User: The target is the FKBP-type PPIase domain of Ehrlichia ruminantium trigger factor: GDKVVVDYQNRIKGKMLKGGDTKDLAVIVGRGLVLKDFEDQLIGMKIGESKSFPIQFPDNYGVAYLVGKSADVSVTVKNIFMMKAI

The starting design is a 76-residue minibinder: SLYRFFKKNVKDFSDEEFAFYIVFFGGAVTEEVRNGASKKERKEYKKMLKKYMKKYKKKDPGLYKILKRFYKELEQ

Modelled complex:
Amino acid sequence: GDKVVVDYQNRIKGKMLKGGDTKDLAVIVGRGLVLKDFEDQLIGMKIGESKSFPIQFPDNYGVAYLVGKSADVSVTVKNIFMMKAI
Amino acid sequence: SLYRFFKKNVKDFSDEEFAFYIVFFGGAVTEEVRNGASKKERKEYKKMLKKYMKKYKKKDPGLYKILKRFYKELEQ
Repeated sequence: GDKVVVDYQNRIKGKMLKGGDTKDLAVIVGRGLVLKDFEDQLIGMKIGESKSFPIQFPDNYGVAYLVGKSADVSVTVKNIFMMKAI
Repeated sequence: SLYRFFKKNVKDFSDEEFAFYIVFFGGAVTEEVRNGASKKERKEYKKMLKKYMKKYKKKDPGLYKILKRFYKELEQ
């Protein structure tokens, strides 16, 4: 349940996503609020660290517009906050 | 804010871009709105969800189901 503040950029090969660059995005990891493949990449990252990775959508993915697609994601960790459970 | 990013850009998204961002952090947007948005912003977001549910019901039933889930979460 940690809160991670990131900058990110998203691209789908062949076309750049509109508004795919944002700063100081707050993400609560482990809550399933963001795509798992993205959430998993944040695990173990340190403040100031940057990562670039593809996100693949398999041929049997449940969202038709994404079936067989790949997105390139870049992320930079700006801060990490420990979140307490209630 | 994720909601502000989404609201600012959603009209310019292709179907593919919209689908991606819904899958990518639509849950986070919905949770942000449920927990912290004004009554006006919550109403605006619910209206937007309804619009896109209608748009995708036939075009992408999987995407429709995700949007419907988010809409129902805001009714709580």

Where do they meet?

Expert: The binder's second helix sets Phe20, Val23 and Phe24 against a largely hydrophobic target surface that includes Tyr8, Leu35, Phe38, Phe57 and Leu66. Helix 1 lies by the target's Lys18 loop, and binder Asp60 meets its Val63 to Tyr65 stretch. All structures and binding effects here are computed predictions, not measurements. Each variant is compared with the baseline, the best design so far.

User: Does binding survive Asp12Tyr, Tyr21His and Val23Met intact?

Expert: No, it is predicted to weaken, so the start remains the baseline. In helix 2, Met23 leaves target Phe57 for Tyr61 and Val63, while His21 trades target Leu17 for Gly19 and a hydrogen bond to Lys18's backbone. Position 12 still touches target Lys18. Lost hydrophobic packing may matter, but no single swap can be blamed.

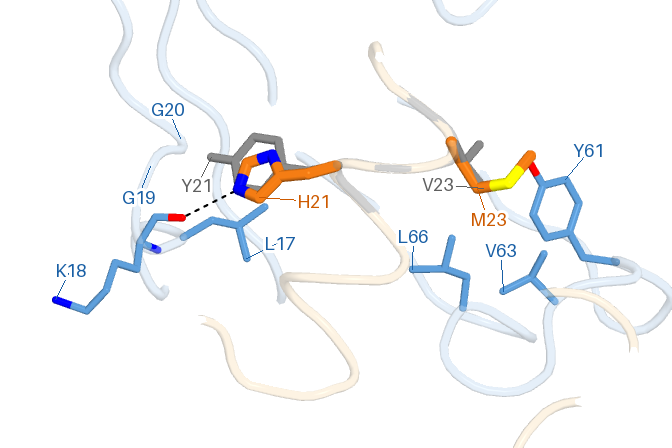
Val23Met and Tyr21His near target Leu17, Lys18, Tyr61 and Val63, with old side chains gray, new ones orange and target residues blue. In every panel, a dashed line is a polar contact in that particular model; the text follows the consensus of the predictions, so the two can differ.

User: Rank Phe5Lys, Ile66Glu and Glu75Leu together against the baseline: which binds more strongly?

Expert: The variant is predicted to be slightly stronger and becomes the baseline. In helix 1, Lys5 keeps the ring's contact with target Gly19 and adds a hydrogen bond to Asp21's backbone, so a polar residue may suit this spot. The two helix 4 positions have little or no target contact.

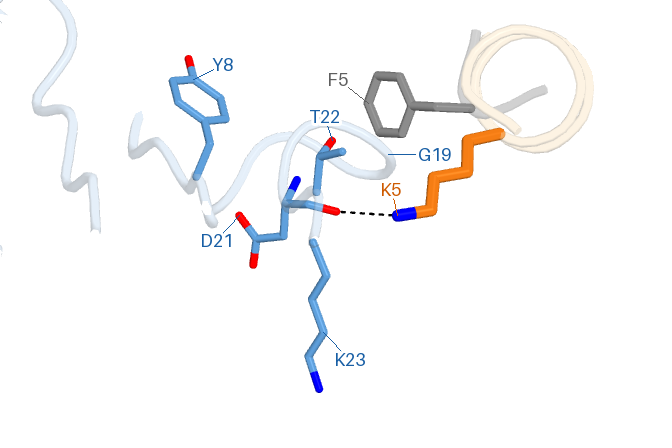
Phe5Lys near target Gly19, Asp21 and Thr22.

User: Is Lys5Phe with Leu75Glu harmful or helpful to the complex?

Expert: Harmful, as modelled, so neither is kept. Phe5 rests on target Lys18 and Gly19 but cannot supply lysine's hydrogen bond. Position 75 stays off the target, making position 5 the likelier cause, though the two are not separated.

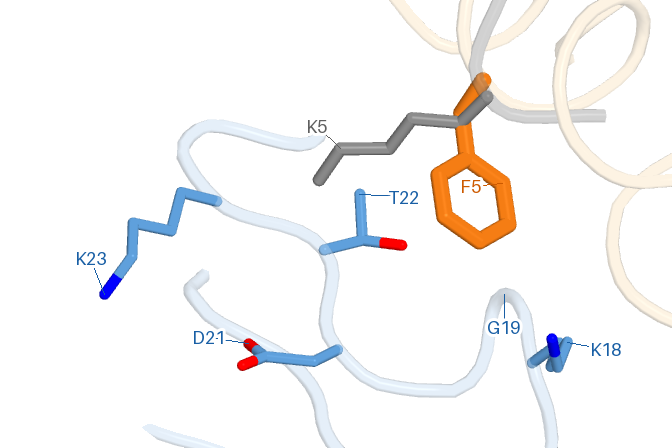
Lys5Phe near target Lys18, Gly19 and Asp21.

User: What happens to affinity with Phe13Met and Tyr21Phe?

Expert: Predicted affinity falls slightly, and the baseline stands. In the loop before helix 2, Met13 holds target Lys18 but lets go of Leu17. Phe21 also loses target Leu17 and only grazes Gly19. Thinner coverage of that leucine may explain the dip.

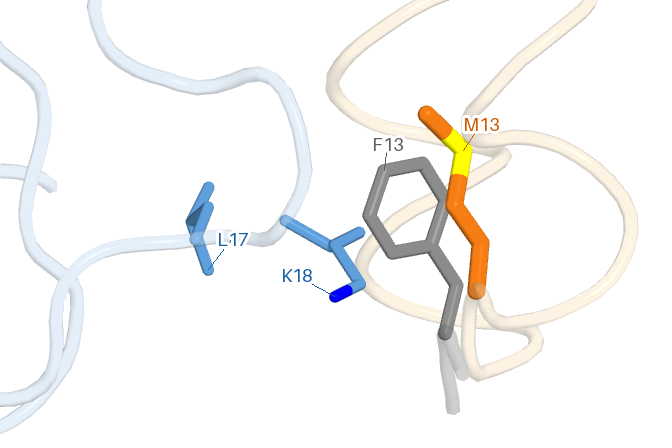
Phe13Met near target Leu17 and Lys18.

User: Classify Gly27Met with Tyr56Met: enhancing, neutral or detrimental?

Expert: Detrimental in the prediction, so both are dropped. Met27 in helix 2 leans on target Leu33, which glycine hardly reaches. Met56 in helix 3 still meets target Tyr65, though without an aromatic ring. Binder Phe20, Val23 and Phe24 each lose a contact, suggesting that helix 2 sits less well.

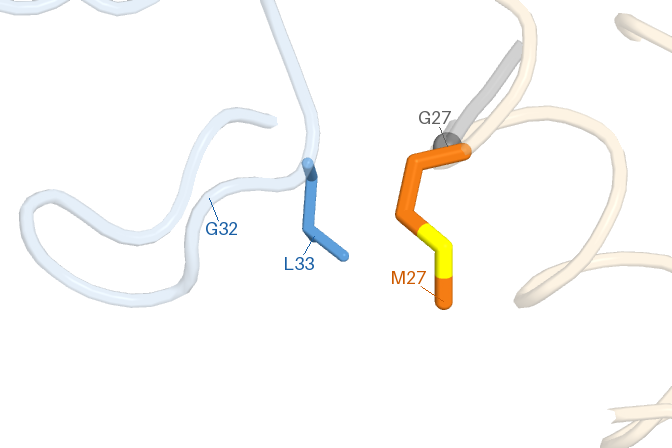
Gly27Met near target Gly32 and Leu33.

User: Does binding survive Ala19Phe, Phe20Tyr and Ala28Thr?

Expert: It is expected to weaken, leaving the baseline unchanged. Along helix 2, Phe19 adds target Val63 and Tyr65, and Tyr20 gains a hydrogen bond to target Ser70's backbone. Thr28, however, loses alanine's backbone hydrogen bond with target Leu33, and binder Asp15 loses its bond to target Tyr65. The added bulk may displace these polar contacts.

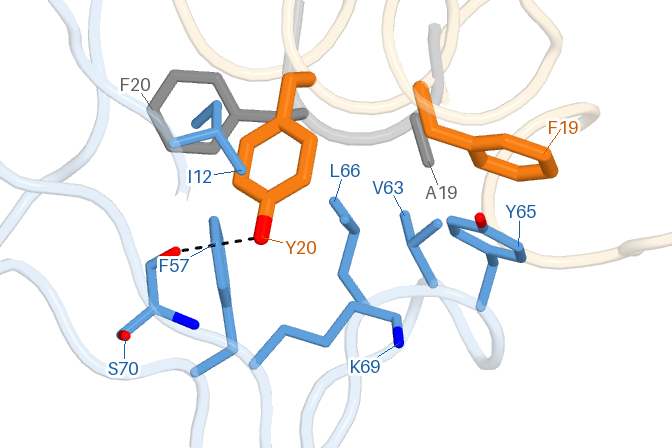
Phe20Tyr and Ala19Phe near target Phe57, Tyr65, Leu66 and Ser70.

User: Which binds more strongly, Phe25Val or the baseline?

Expert: The variant, by prediction, and it becomes the baseline. The smaller helix 2 side chain gives up target Tyr8 and Gly20 but keeps Leu25. Meanwhile, binder Val23 gains target Phe57, and binder Phe24 trades target Val34 for Asn10 and Val73. Removing the ring plausibly lets its neighbours settle in.

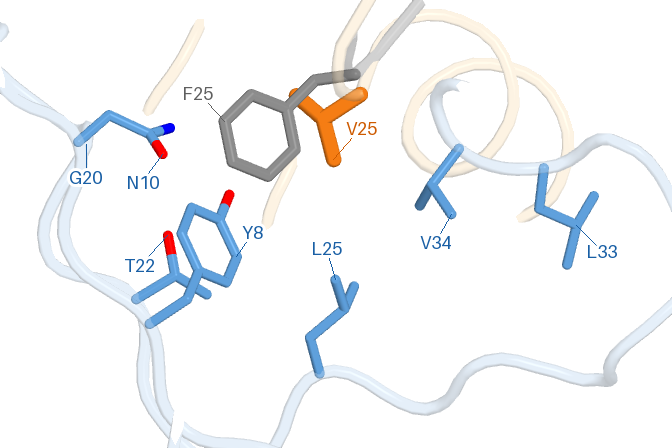
Phe25Val near target Tyr8, Gly20 and Leu25.

User: Is Asn9Leu harmful or helpful?

Expert: Neither; it is modelled as roughly neutral, and Asn9 stays. This helix 1 asparagine touches target Lys18, whereas leucine just brushes Gly19, apparently finding little surface to bury itself against.

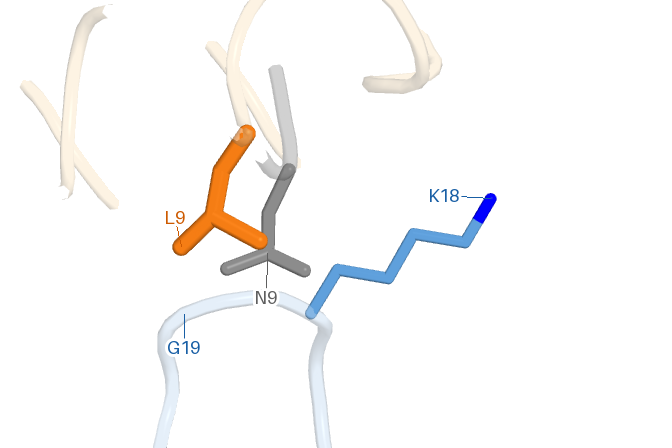
Asn9Leu near target Lys18 and Gly19.

User: What happens to affinity with Phe20Ser, Phe24Gln and Gly62Glu?

Expert: Computed affinity falls sharply, and the baseline holds. Ser20 hydrogen-bonds to target Asn10 but loses Leu17, Phe57 and Ala71. Gln24 hydrogen-bonds to target Tyr8 but loses Phe38, Ile55 and Val73. Glu62 in helix 4 adds contact around target Tyr61. The new polar bonds probably cannot repay the loss of two rings from a hydrophobic surface.

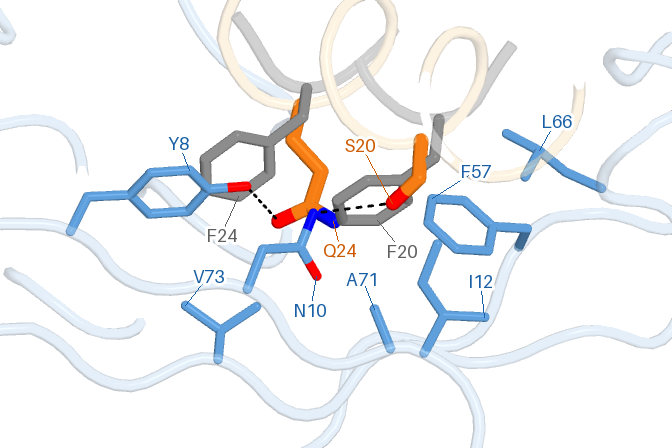
Phe24Gln and Phe20Ser near target Tyr8, Asn10 and Phe57.

User: How would you classify Asn9Thr, Phe24Arg and Gly27Phe together?

Expert: Strongly detrimental to predicted affinity, so none is kept. Of the ring's target partners, Arg24 retains only Phe38, losing even the backbone hydrogen bond with Leu35. Thr9 loses steady contact, while Phe27 reaches target Leu33. A charge among hydrophobic residues is the likeliest cost.

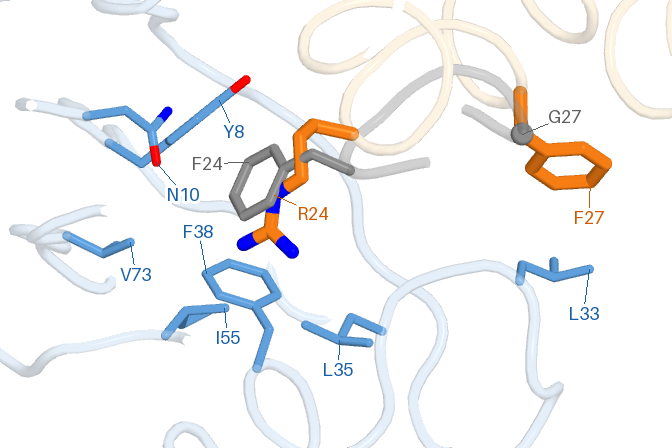
Phe24Arg and Gly27Phe near target Leu33, Leu35 and Phe38.

User: Does binding survive Glu16Tyr intact?

Expert: Probably not; the prediction leans weaker, and Glu16 stays. Early in helix 2, tyrosine gains target Ile12, Leu17 and Leu66 but forfeits glutamate's salt bridge with target Lys13. With target Lys69 also close, negative charge may be worth more than extra packing.

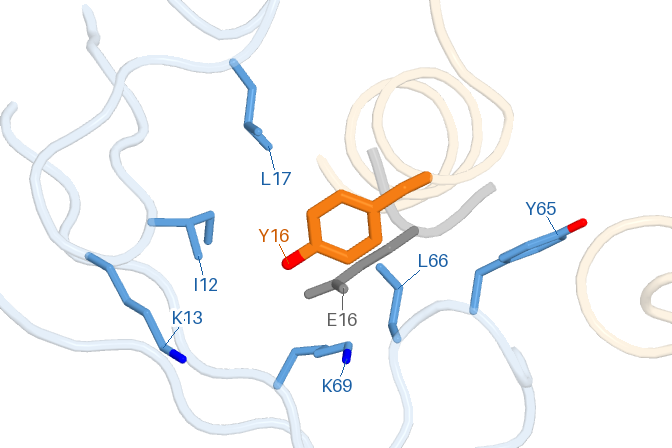
Glu16Tyr near target Ile12, Lys13 and Lys69.

User: How does Lys5Gln with Asp12Tyr rank against the baseline?

Expert: They look equivalent in the prediction, so the baseline stays. Gln5 hydrogen-bonds to the target backbone at Lys23 instead of Asp21, perhaps an even exchange. Tyr12 in helix 1 gives up a salt bridge with target Lys18, which may be too exposed to contribute much.

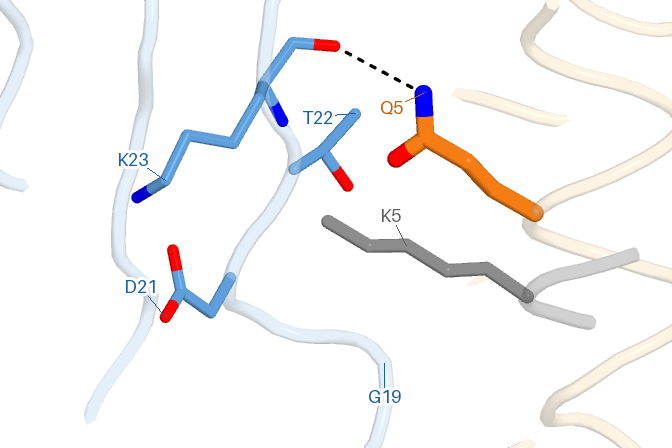
Lys5Gln near target Asp21 and Lys23.

User: Are Phe13Met, Gly27Lys and Phe70Leu harmful or helpful together?

Expert: Helpful, as computed, and all three enter the baseline. Met13 again keeps target Lys18 and releases Leu17. Lys27 lies against target Leu33, and Leu70 in helix 4 has no lasting target contact. Binder Phe20 and Phe24 actually shed some packing, so the contacts do not readily explain the gain.

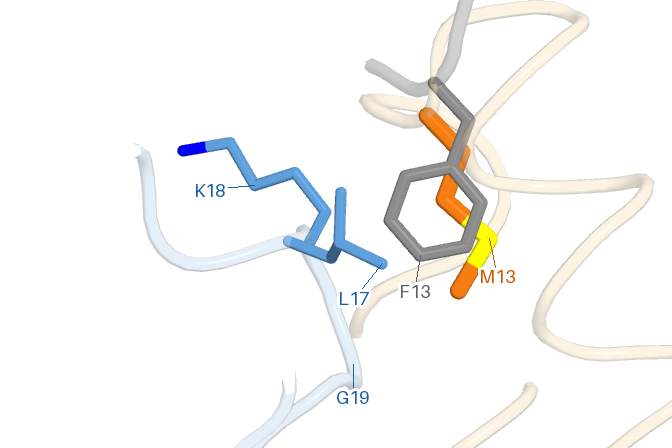
Phe13Met near target Leu17, Lys18 and Gly19.

User: What happens to affinity with Met13Phe alone?

Expert: Predicted affinity falls, so Met13 stays. The ring touches target Gly19 as well as Lys18, yet methionine does better here, perhaps through flexibility. This suggests that the earlier dip with Phe13Met comes from its partner Tyr21Phe or from the different surrounding sequence.

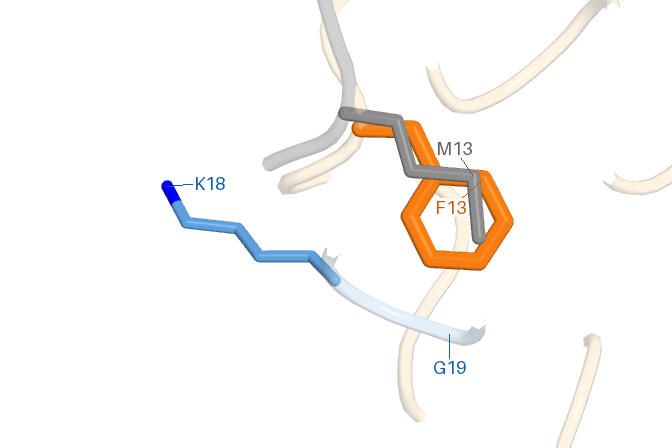
Met13Phe near target Lys18 and Gly19.

User: Classify Val29Ile with Lys72Arg: enhancing, neutral or detrimental?

Expert: Slightly enhancing, as modelled, and both join the baseline. Neither position 29 in helix 2 nor 72 in helix 4 consistently touches the target, before or after, so the contacts offer no explanation.

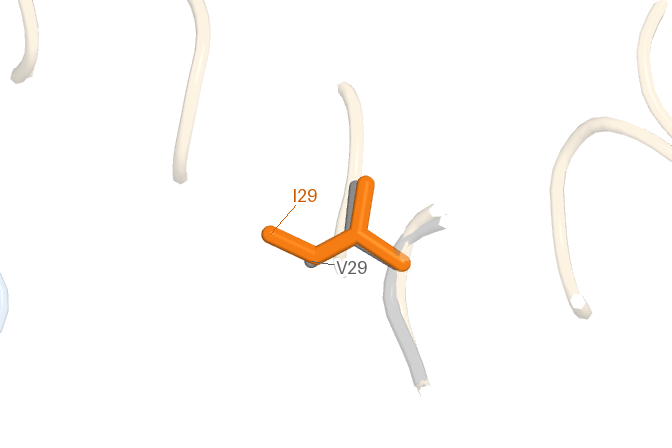
Val29Ile, with no target residue close enough to draw.

User: Does binding survive Asn9Tyr, Met13Glu and Phe24Met intact?

Expert: No, it is predicted to weaken greatly, and the baseline stands. Met24 keeps target Phe38 and the backbone bond with Leu35 but loses the ring's packing against Tyr8, Asn10 and Leu35. Tyr9 adds target Gly20, and Glu13 hydrogen-bonds to the backbone of target Lys18 and Gly19. Hydrophobicity alone may not suffice at position 24, although losing Met13 could also contribute.

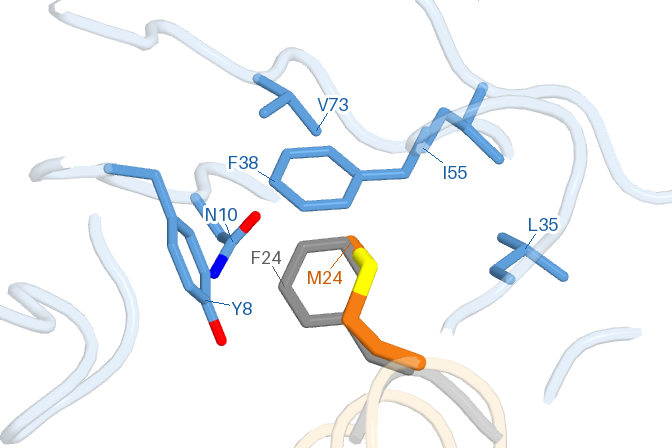
Phe24Met near target Tyr8, Asn10, Leu35 and Phe38.

User: Which design comes out best overall?

Expert: The one carrying Phe5Lys, Phe13Met, Phe25Val, Gly27Lys, Val29Ile, Ile66Glu, Phe70Leu, Lys72Arg and Glu75Leu. It is predicted to bind far better than the start, with a confidently modelled interface.

Its sequence is: SLYRKFKKNVKDMSDEEFAFYIVFVGKAITEEVRNGASKKERKEYKKMLKKYMKKYKKKDPGLYKELKRLYRELLQ

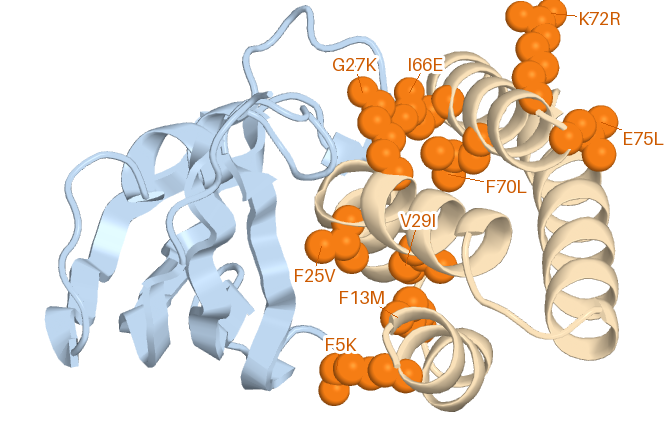
The final complex, with the target pale blue, the binder pale orange and side chains that differ from the start as orange spheres.

User: What does this target want from a binder?

Expert: The predictions favor an interface carried by helix 2, with Phe20 against target Leu17, Phe57 and Ala71, and Phe24 against target Tyr8, Leu35 and Phe38. Their neighbours in the best design are compact: Ala19, Val23, Val25 and Ala28, though only Val25's advantage is isolated. Backbone hydrogen bonds join binder positions 24 and 28 to target Leu35 and Leu33.

Around that core, they favor methionine over phenylalanine at binder position 13, and probably a hydrogen-bond donor at 5 and glutamate at 16. Binder Asp15, Glu31 and Asp60 add polar contacts, but no swap tests them.

Above all, the predictions argue against replacing Phe24: every large loss includes that change, always alongside other swaps. They also discourage adding bulk merely to gain contacts, especially where it may cost an existing hydrogen bond or unseat the central rings.